Biochemist: The target is an antibiotic biosynthesis monooxygenase from Pseudomonadota: MFLAMNRFQVIKDKAGDFEAMWLGRDSDLPNNPGFVEFRLLRGPEHEDYILYASHTFWESEADFVTWTKSESFRKAHKNAGKASDPVTIGHPNFESFETLQTIGKSGG

The starting nanobody, numbered sequentially along its chain, is: EVQLLESGGGEVQPGGSLRLSCAASGFTLDDAFVSWYRQAPGKQREWVSTIFPGGGANYAESVKGRFTISRDNAKNTLYLQMSSLRAEDTAVYYCAKPRRPTNSKDVDELAYWGQGTLVTVKP

The two are predicted to dock like this:
Amino acid sequence: MFLAMNRFQVIKDKAGDFEAMWLGRDSDLPNNPGFVEFRLLRGPEHEDYILYASHTFWESEADFVTWTKSESFRKAHKNAGKASDPVTIGHPNFESFETLQTIGKSGG
Amino acid sequence: EVQLLESGGGEVQPGGSLRLSCAASGFTLDDAFVSWYRQAPGKQREWVSTIFPGGGANYAESVKGRFTISRDNAKNTLYLQMSSLRAEDTAVYYCAKPRRPTNSKDVDELAYWGQGTLVTVKP
Repeated sequence: MFLAMNRFQVIKDKAGDFEAMWLGRDSDLPNNPGFVEFRLLRGPEHEDYILYASHTFWESEADFVTWTKSESFRKAHKNAGKASDPVTIGHPNFESFETLQTIGKSGG
Repeated sequence: EVQLLESGGGEVQPGGSLRLSCAASGFTLDDAFVSWYRQAPGKQREWVSTIFPGGGANYAESVKGRFTISRDNAKNTLYLQMSSLRAEDTAVYYCAKPRRPTNSKDVDELAYWGQGTLVTVKP
């Protein structure tokens, strides 16, 4: 399983705007082949920003790459970096990971 | 195996233009994050520009509006179109690729490097 991760440095007084933008969206992400799960995460507060992260799990790196070339991706990112009043400091840091182990909750 | 080969460097006058090429093999350029870096004599390698899967790009502030990164998927070749060249653009220019998808500018995250092509902008 492949993890695509973005880390956002969100301007503190714009955190509400950032959250509203993401939580209010109608995502096409679940309709893409190989999509597994998306999580938007609020992280620690720093002096000049609040850290947020998005985690998108794909069945494979190839599925992720296919998505980056799709119209679904283009629509989801068409307004990125175009805001006249940005909510983040710079562009998100993008990193990716191969899953080596998954341990689930024990249950009956 | 991943290989990157730069070409197109040379001598130009201030205000001139050059196009650098980076022939890629062992991977599909359209699927990858690939970057241009440069290194002036006695200085550390400096990030110049990165192209993303599907064609988006970012630029260092020092080159915005003057340099354009692009690719030709049929030739699997990355380009850097440089215009309005200045003396401070004199450097060896490298193309580089990370092992995994990332937009990191950290030189240590770049696993594959070309041998470089020299650009000299006359004083």

Structural biologist: All the structures and binding changes here are computed predictions, not laboratory measurements.

Biochemist: Binder D30 forms a salt bridge with target K69, binder P53 grazes target T68, and binder T102 hydrogen-bonds to target F94's backbone. Does combining D30M, P53E and T102V hurt binding?

Structural biologist: Yes, predicted binding falls sharply. The variant has no reliable placement on the target, and this comparison can't separate the three mutations.

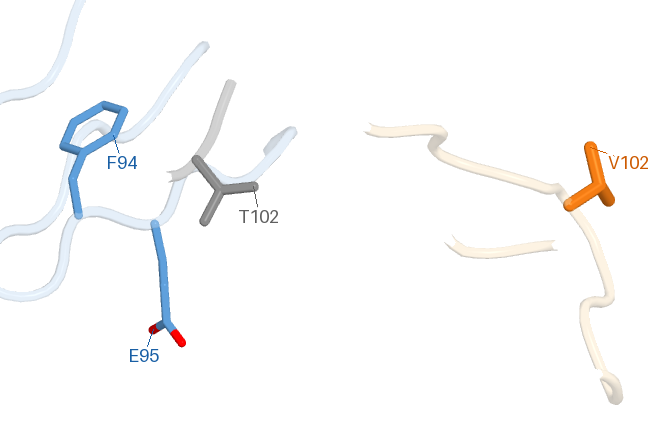
T102V overlaid on the earlier pose, with the old side chain gray, the new one orange, and target F94 and E95 blue. Each close-up shows one of several predicted models, with close polar atoms joined by dashes; a bond that most other predictions lack is treated as absent in the text.

Biochemist: Is T102V worth making alone, given threonine's bond to target F94?

Structural biologist: Probably not; a large loss is predicted, again without a dependable pose. Valine has threonine's shape but lacks its hydroxyl, so that hydrogen bond likely anchors the loop.

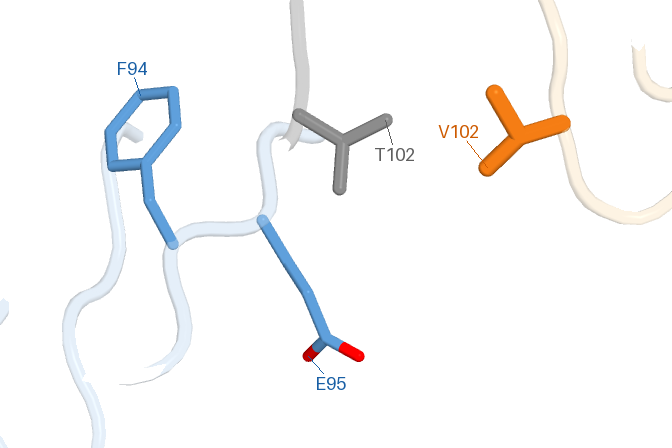
T102V overlaid on the earlier pose, beside target F94 and E95.

Biochemist: Binder D31, in CDR1, rests against target V65 and pairs with target K69. Is binding better after D31Q, or not?

Structural biologist: It's predicted to be worse, and the pose becomes uncertain. Neutral glutamine can't form a salt bridge with lysine, which probably explains the loss.

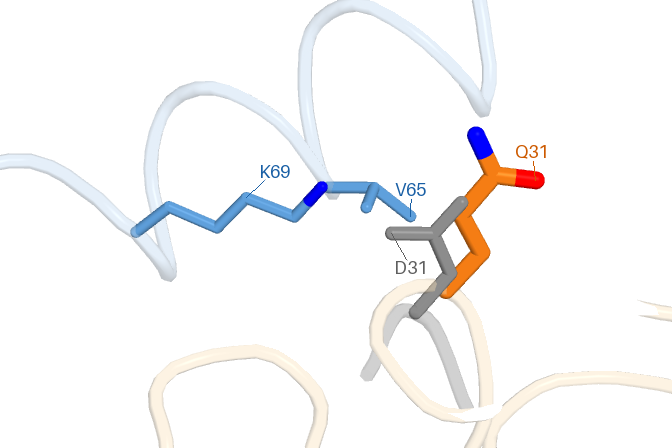
D31Q beside target V65 and K69.

Biochemist: Binder F52, in CDR2, has no consistent contact with the target. Does F52W hurt?

Structural biologist: No, it's predicted to help, and this variant becomes the template. The tryptophan lies against target T68, F73 and F94, so its larger ring seems to reach an aromatic patch that phenylalanine misses. Among other shifts, binder framework residue W47 now meets target H91.

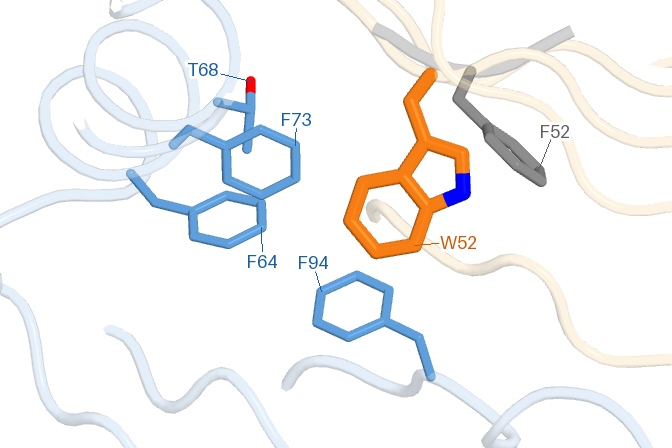
F52W among target F64, T68, F73 and F94.

Biochemist: Binder G56 makes no lasting contact, and binder K105 brushes target H91 and N93. Binder P101 touches target F2, E61 and F94, with a backbone hydrogen bond to target S96. Are G56L, P101L and K105Q together worth it?

Structural biologist: Probably, yes. A gain is predicted, and all three enter the template. Binder L56 covers target F73 and H77, and binder Q105 hydrogen-bonds to target H91. Binder L101 meets target E61 and F64, keeping the backbone bond. Added nonpolar burial or the new hydrogen bond could be responsible, but no mutation is isolated.

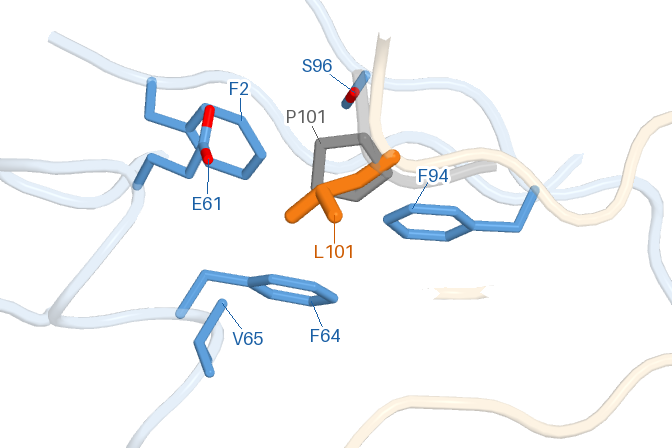
P101L near target F2, E61, F64, F94 and S96.

Biochemist: Binder G54 skims target T68 and K69, and binder L101 leans on target E61 and F64. Binder N103 touches target N93 and hydrogen-bonds to the target backbone at P92 and F94. Is binding better after G54Y, L101W and N103W?

Structural biologist: No, it's predicted to be far worse, with no trustworthy pose. Three bulky rings may crowd the interface, and tryptophan can't reproduce asparagine's hydrogen bonding.

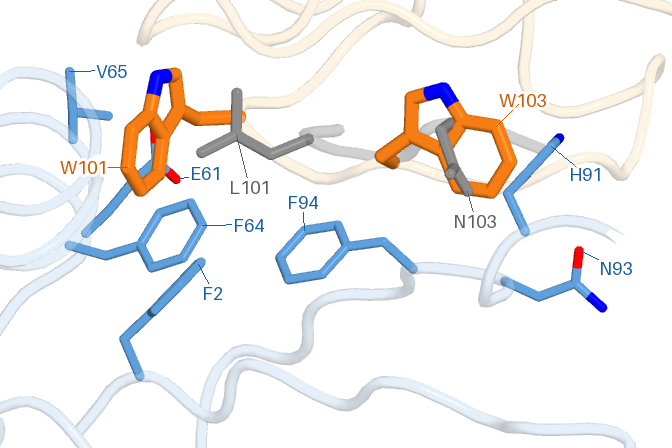
L101W and N103W overlaid on the earlier pose, near target E61, F64, N93 and F94.

Biochemist: Binder W52 sits against target F73 and F94 in the template. Does W52I hurt?

Structural biologist: Yes, modelled binding weakens. Isoleucine keeps target F73 but loses F94, and binder L56 slips off target H77. Being hydrophobic seems insufficient here; spanning both phenylalanines probably takes tryptophan's breadth.

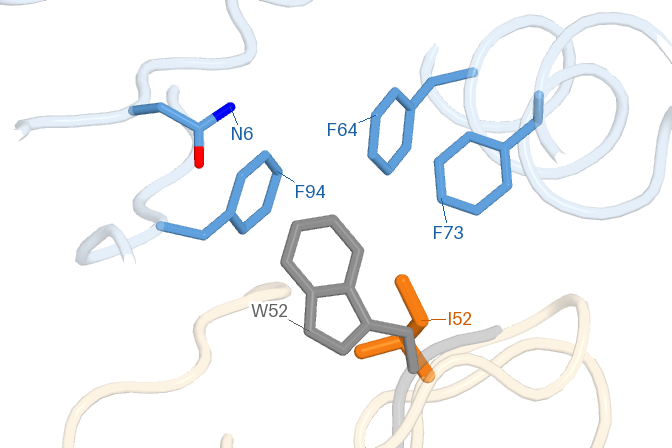
W52I among target N6, F64, F73 and F94.

Biochemist: Binder P53 has a backbone hydrogen bond to target T68, binder N58 touches target H91, and binder N103 holds the target backbone at P92 and F94. Are P53N, N58Q and N103I worthwhile together?

Structural biologist: Probably not; binding is expected to drop steeply, and no clear pose emerges. Losing the amide at binder position 103 is a plausible cause, though the other mutations may contribute.

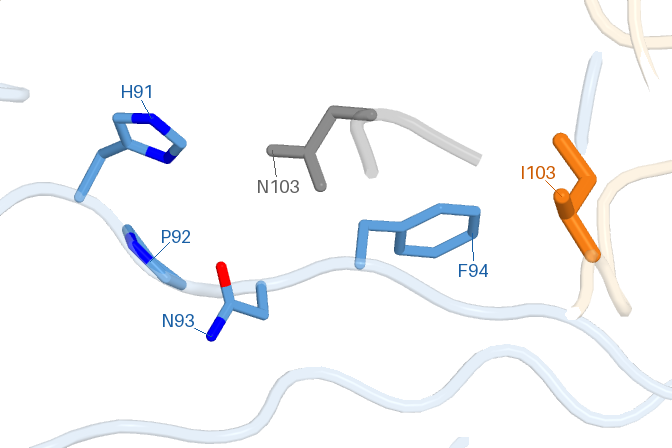
N103I overlaid on the earlier pose, beside target H91, P92, N93 and F94.

Biochemist: Binder P53 bonds to target T68, binder R100 only grazes target S96, and binder Q105 bonds to target H91. Is binding better after P53N, R100T and Q105L?

Structural biologist: No, the prediction is much worse, and the binder's placement is unresolved. Leucine can't make glutamine's hydrogen bond, and removing proline may loosen CDR2, but the blame can't be assigned.

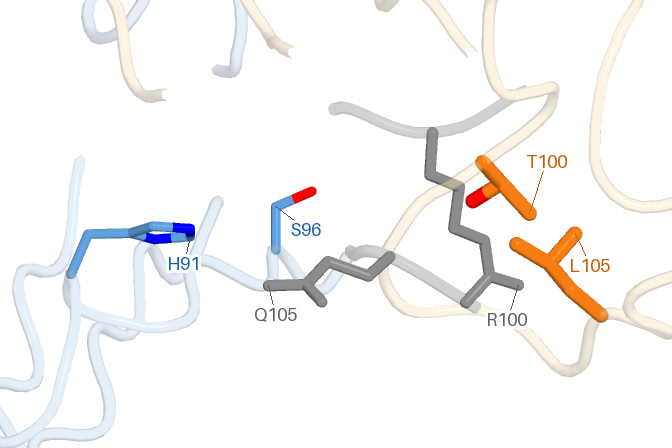
Q105L and R100T overlaid on the earlier pose, with target H91 and S96.

Biochemist: Binder G54 lies just within reach of target T68 and K69. Does G54L hurt?

Structural biologist: Yes, badly, according to the prediction. Leucine contacts target T68 and F73, but binder L56 loses target F73, binder W47 loses target H91, and binder D30 no longer nestles against target K69. Glycine's smallness or backbone freedom probably lets its neighbours settle.

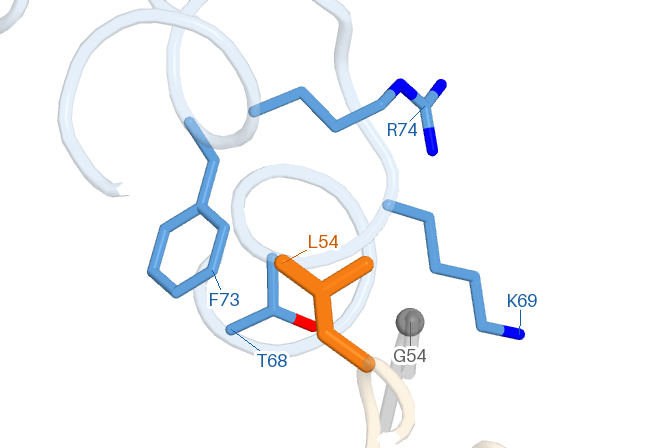
G54L beside target T68, K69, F73 and R74.

Biochemist: Binder D31 pairs with target K69, binder L101 touches target E61 and F64, and binder T102 bonds to target F94's backbone. Is a variant with D31Y, L101F and T102F worth it?

Structural biologist: Probably not; a large fall in binding is predicted. The pose shifts, putting binder Y31 against target K69 and binder F101 along target S96, F97 and E98. Binder F102 touches target F94 and makes backbone bonds to target S96. These contacts apparently can't replace the lost charge pair and hydroxyl.

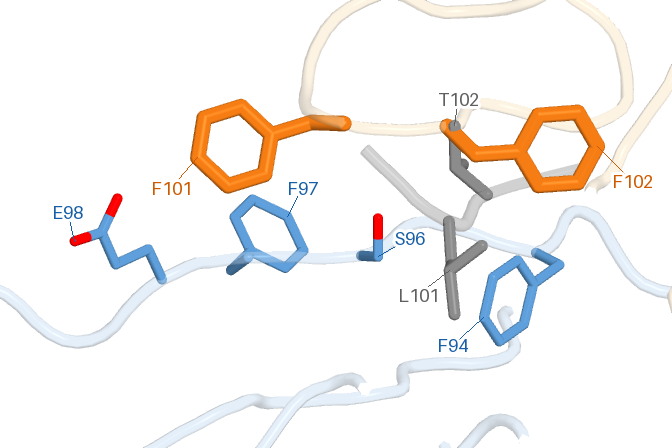
L101F and T102F near target F94, S96, F97 and E98, with the old binder overlaid on the new pose.

Biochemist: Binder N58 rests on target H91. Is binding better after N58S, or not?

Structural biologist: It's predicted to be worse. Serine still touches target H91, and binder P53 settles against target T68, but binder W47 loses the histidine. That framework contact may be what matters.

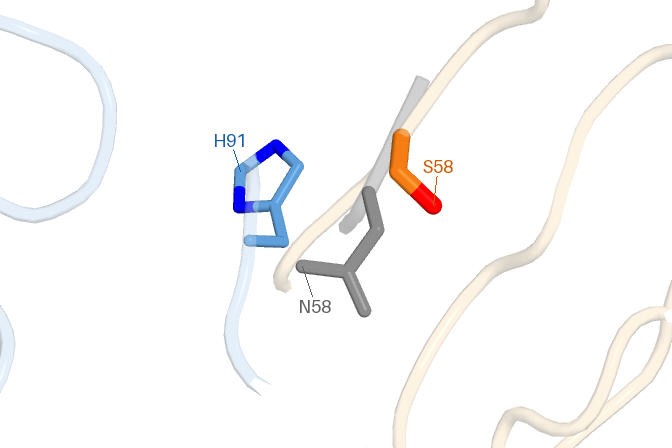
N58S beside target H91.

Biochemist: Binder R100, in CDR3, makes only glancing contact with target S96. Does R100K hurt?

Structural biologist: No, computed binding is essentially unchanged, and the template stays. Lysine keeps both the positive charge and the faint contact, so the interface likely notices little.

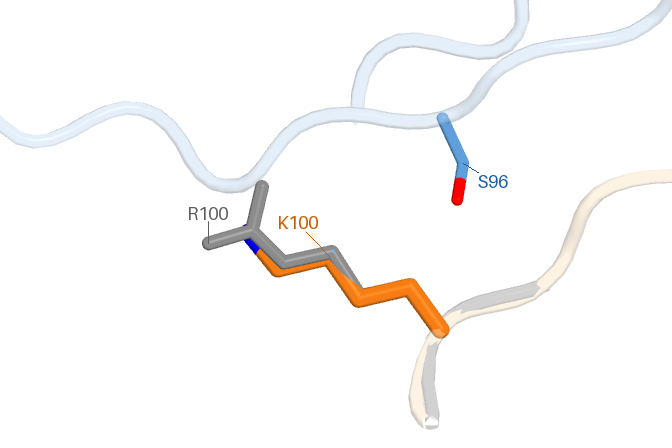
R100K beside target S96.

Biochemist: Binder L101 lies against target E61 and F64 and has a backbone bond to target S96. Is L101S worth it?

Structural biologist: Not for binding; little change is expected, so leucine stays. Serine hydrogen-bonds to target E61, and backbone bonding to target S96 persists. Polar contacts may offset the lost packing.

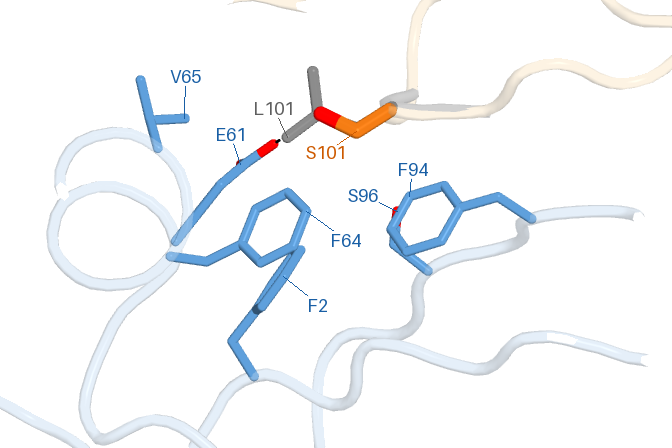
L101S near target F2, E61, F64 and S96.

Biochemist: Binder L56 covers target F73 and H77, while binder N58 and Q105 both engage target H91. Is binding better after L56M, N58Y and Q105K?

Structural biologist: No, it's modelled as weaker. Methionine and tyrosine keep their predecessors' partners, but lysine finds no stable one, and binder W47 leaves target H91. Either loss around that histidine could contribute.

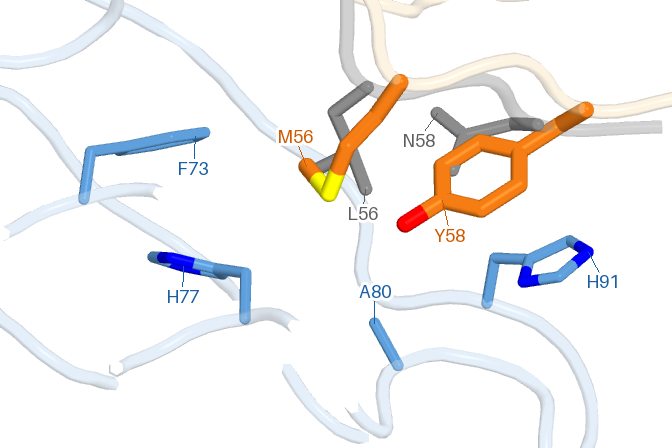
L56M and N58Y among target F73, H77, A80 and H91.

Biochemist: Does N58Y hurt on its own, replacing just the asparagine against target H91?

Structural biologist: Yes, predicted binding drops. Tyrosine touches target H91, but binder W47 again loses it. A larger residue thus behaves like the smaller serine, suggesting a close fit.

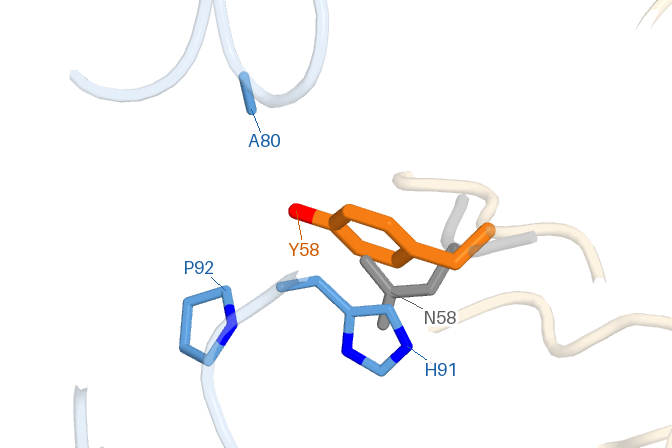
N58Y beside target A80, H91 and P92.

Biochemist: What about N58D, which keeps the shape of the residue touching target H91? Worth it?

Structural biologist: Probably not; binding is predicted to fall. Aspartate stays against target H91, yet binder W47 loses contact once more. The arrangement seems to need both asparagine's size and its neutral amide, though the contacts don't show why.

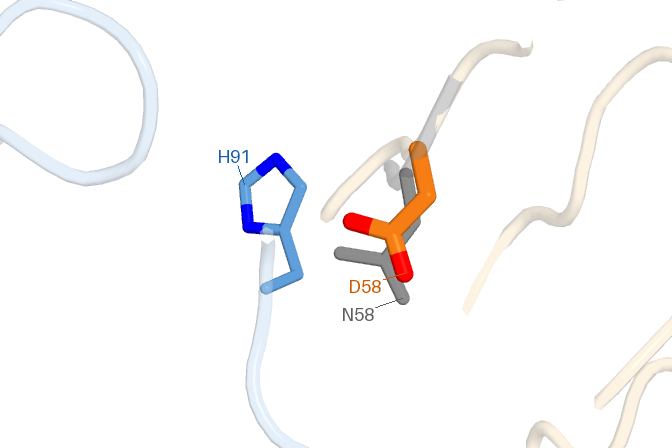
N58D beside target H91.

Biochemist: Binder L101 still meets target E61 and F64, with its backbone bond to target S96. Is binding better after L101P, or not?

Structural biologist: Better, yes, in the prediction, so the restored proline enters the template. It fits against target F2, E61 and S96 and keeps the backbone bond, while binder F33 regains target F64 and binder P53 regains target V65 and K69. Its ring may hold CDR3 in a suitable shape. The earlier gain alongside P101L therefore probably comes from G56L, K105Q or both.

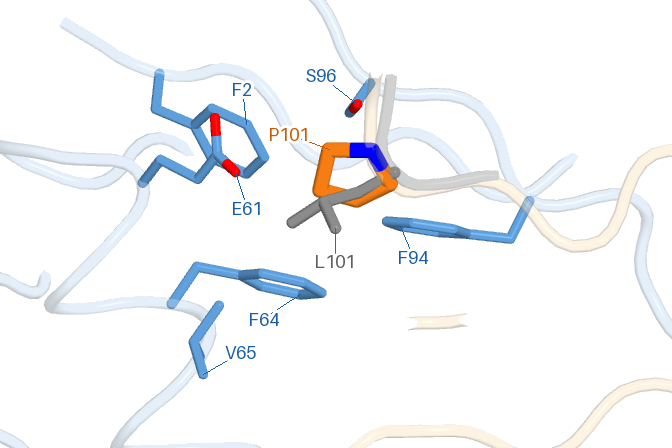
L101P near target F2, E61, F64 and S96.

Biochemist: Which variant is best overall?

Structural biologist: That one, which differs from the start by F52W, G56L and K105Q. It's predicted to bind far better than the start, with a confidently modelled interface. Its sequence is: EVQLLESGGGEVQPGGSLRLSCAASGFTLDDAFVSWYRQAPGKQREWVSTIWPGGLANYAESVKGRFTISRDNAKNTLYLQMSSLRAEDTAVYYCAKPRRPTNSQDVDELAYWGQGTLVTVKP

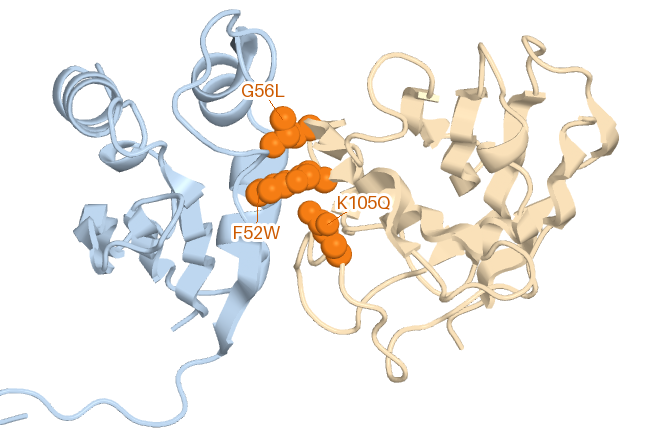
The whole final complex, with the target pale blue, the binder pale orange, and side chains that differ from the start as orange spheres.

Biochemist: So what does this target want from a binder?

Structural biologist: The predictions favor small polar side chains that hydrogen-bond to the target backbone at P92 and F94. Binder T102 and N103 supply them, with the cleaner evidence for threonine. They also favor broad nonpolar cover for target F73 and F94, from binder W52 and probably L56, and an acidic residue at binder 31 facing target K69. Proline does best at binder 101, and asparagine at binder 58, where it and binder W47 both meet target H91. Binder 100 accepts arginine or lysine, while the separate value of binder Q105 is unsettled.

They argue against removing the hydroxyl at binder 102, neutralizing binder 31, shrinking binder 52, replacing binder N58 or adding bulk at binder G54, where new contacts seem to come at the expense of established ones.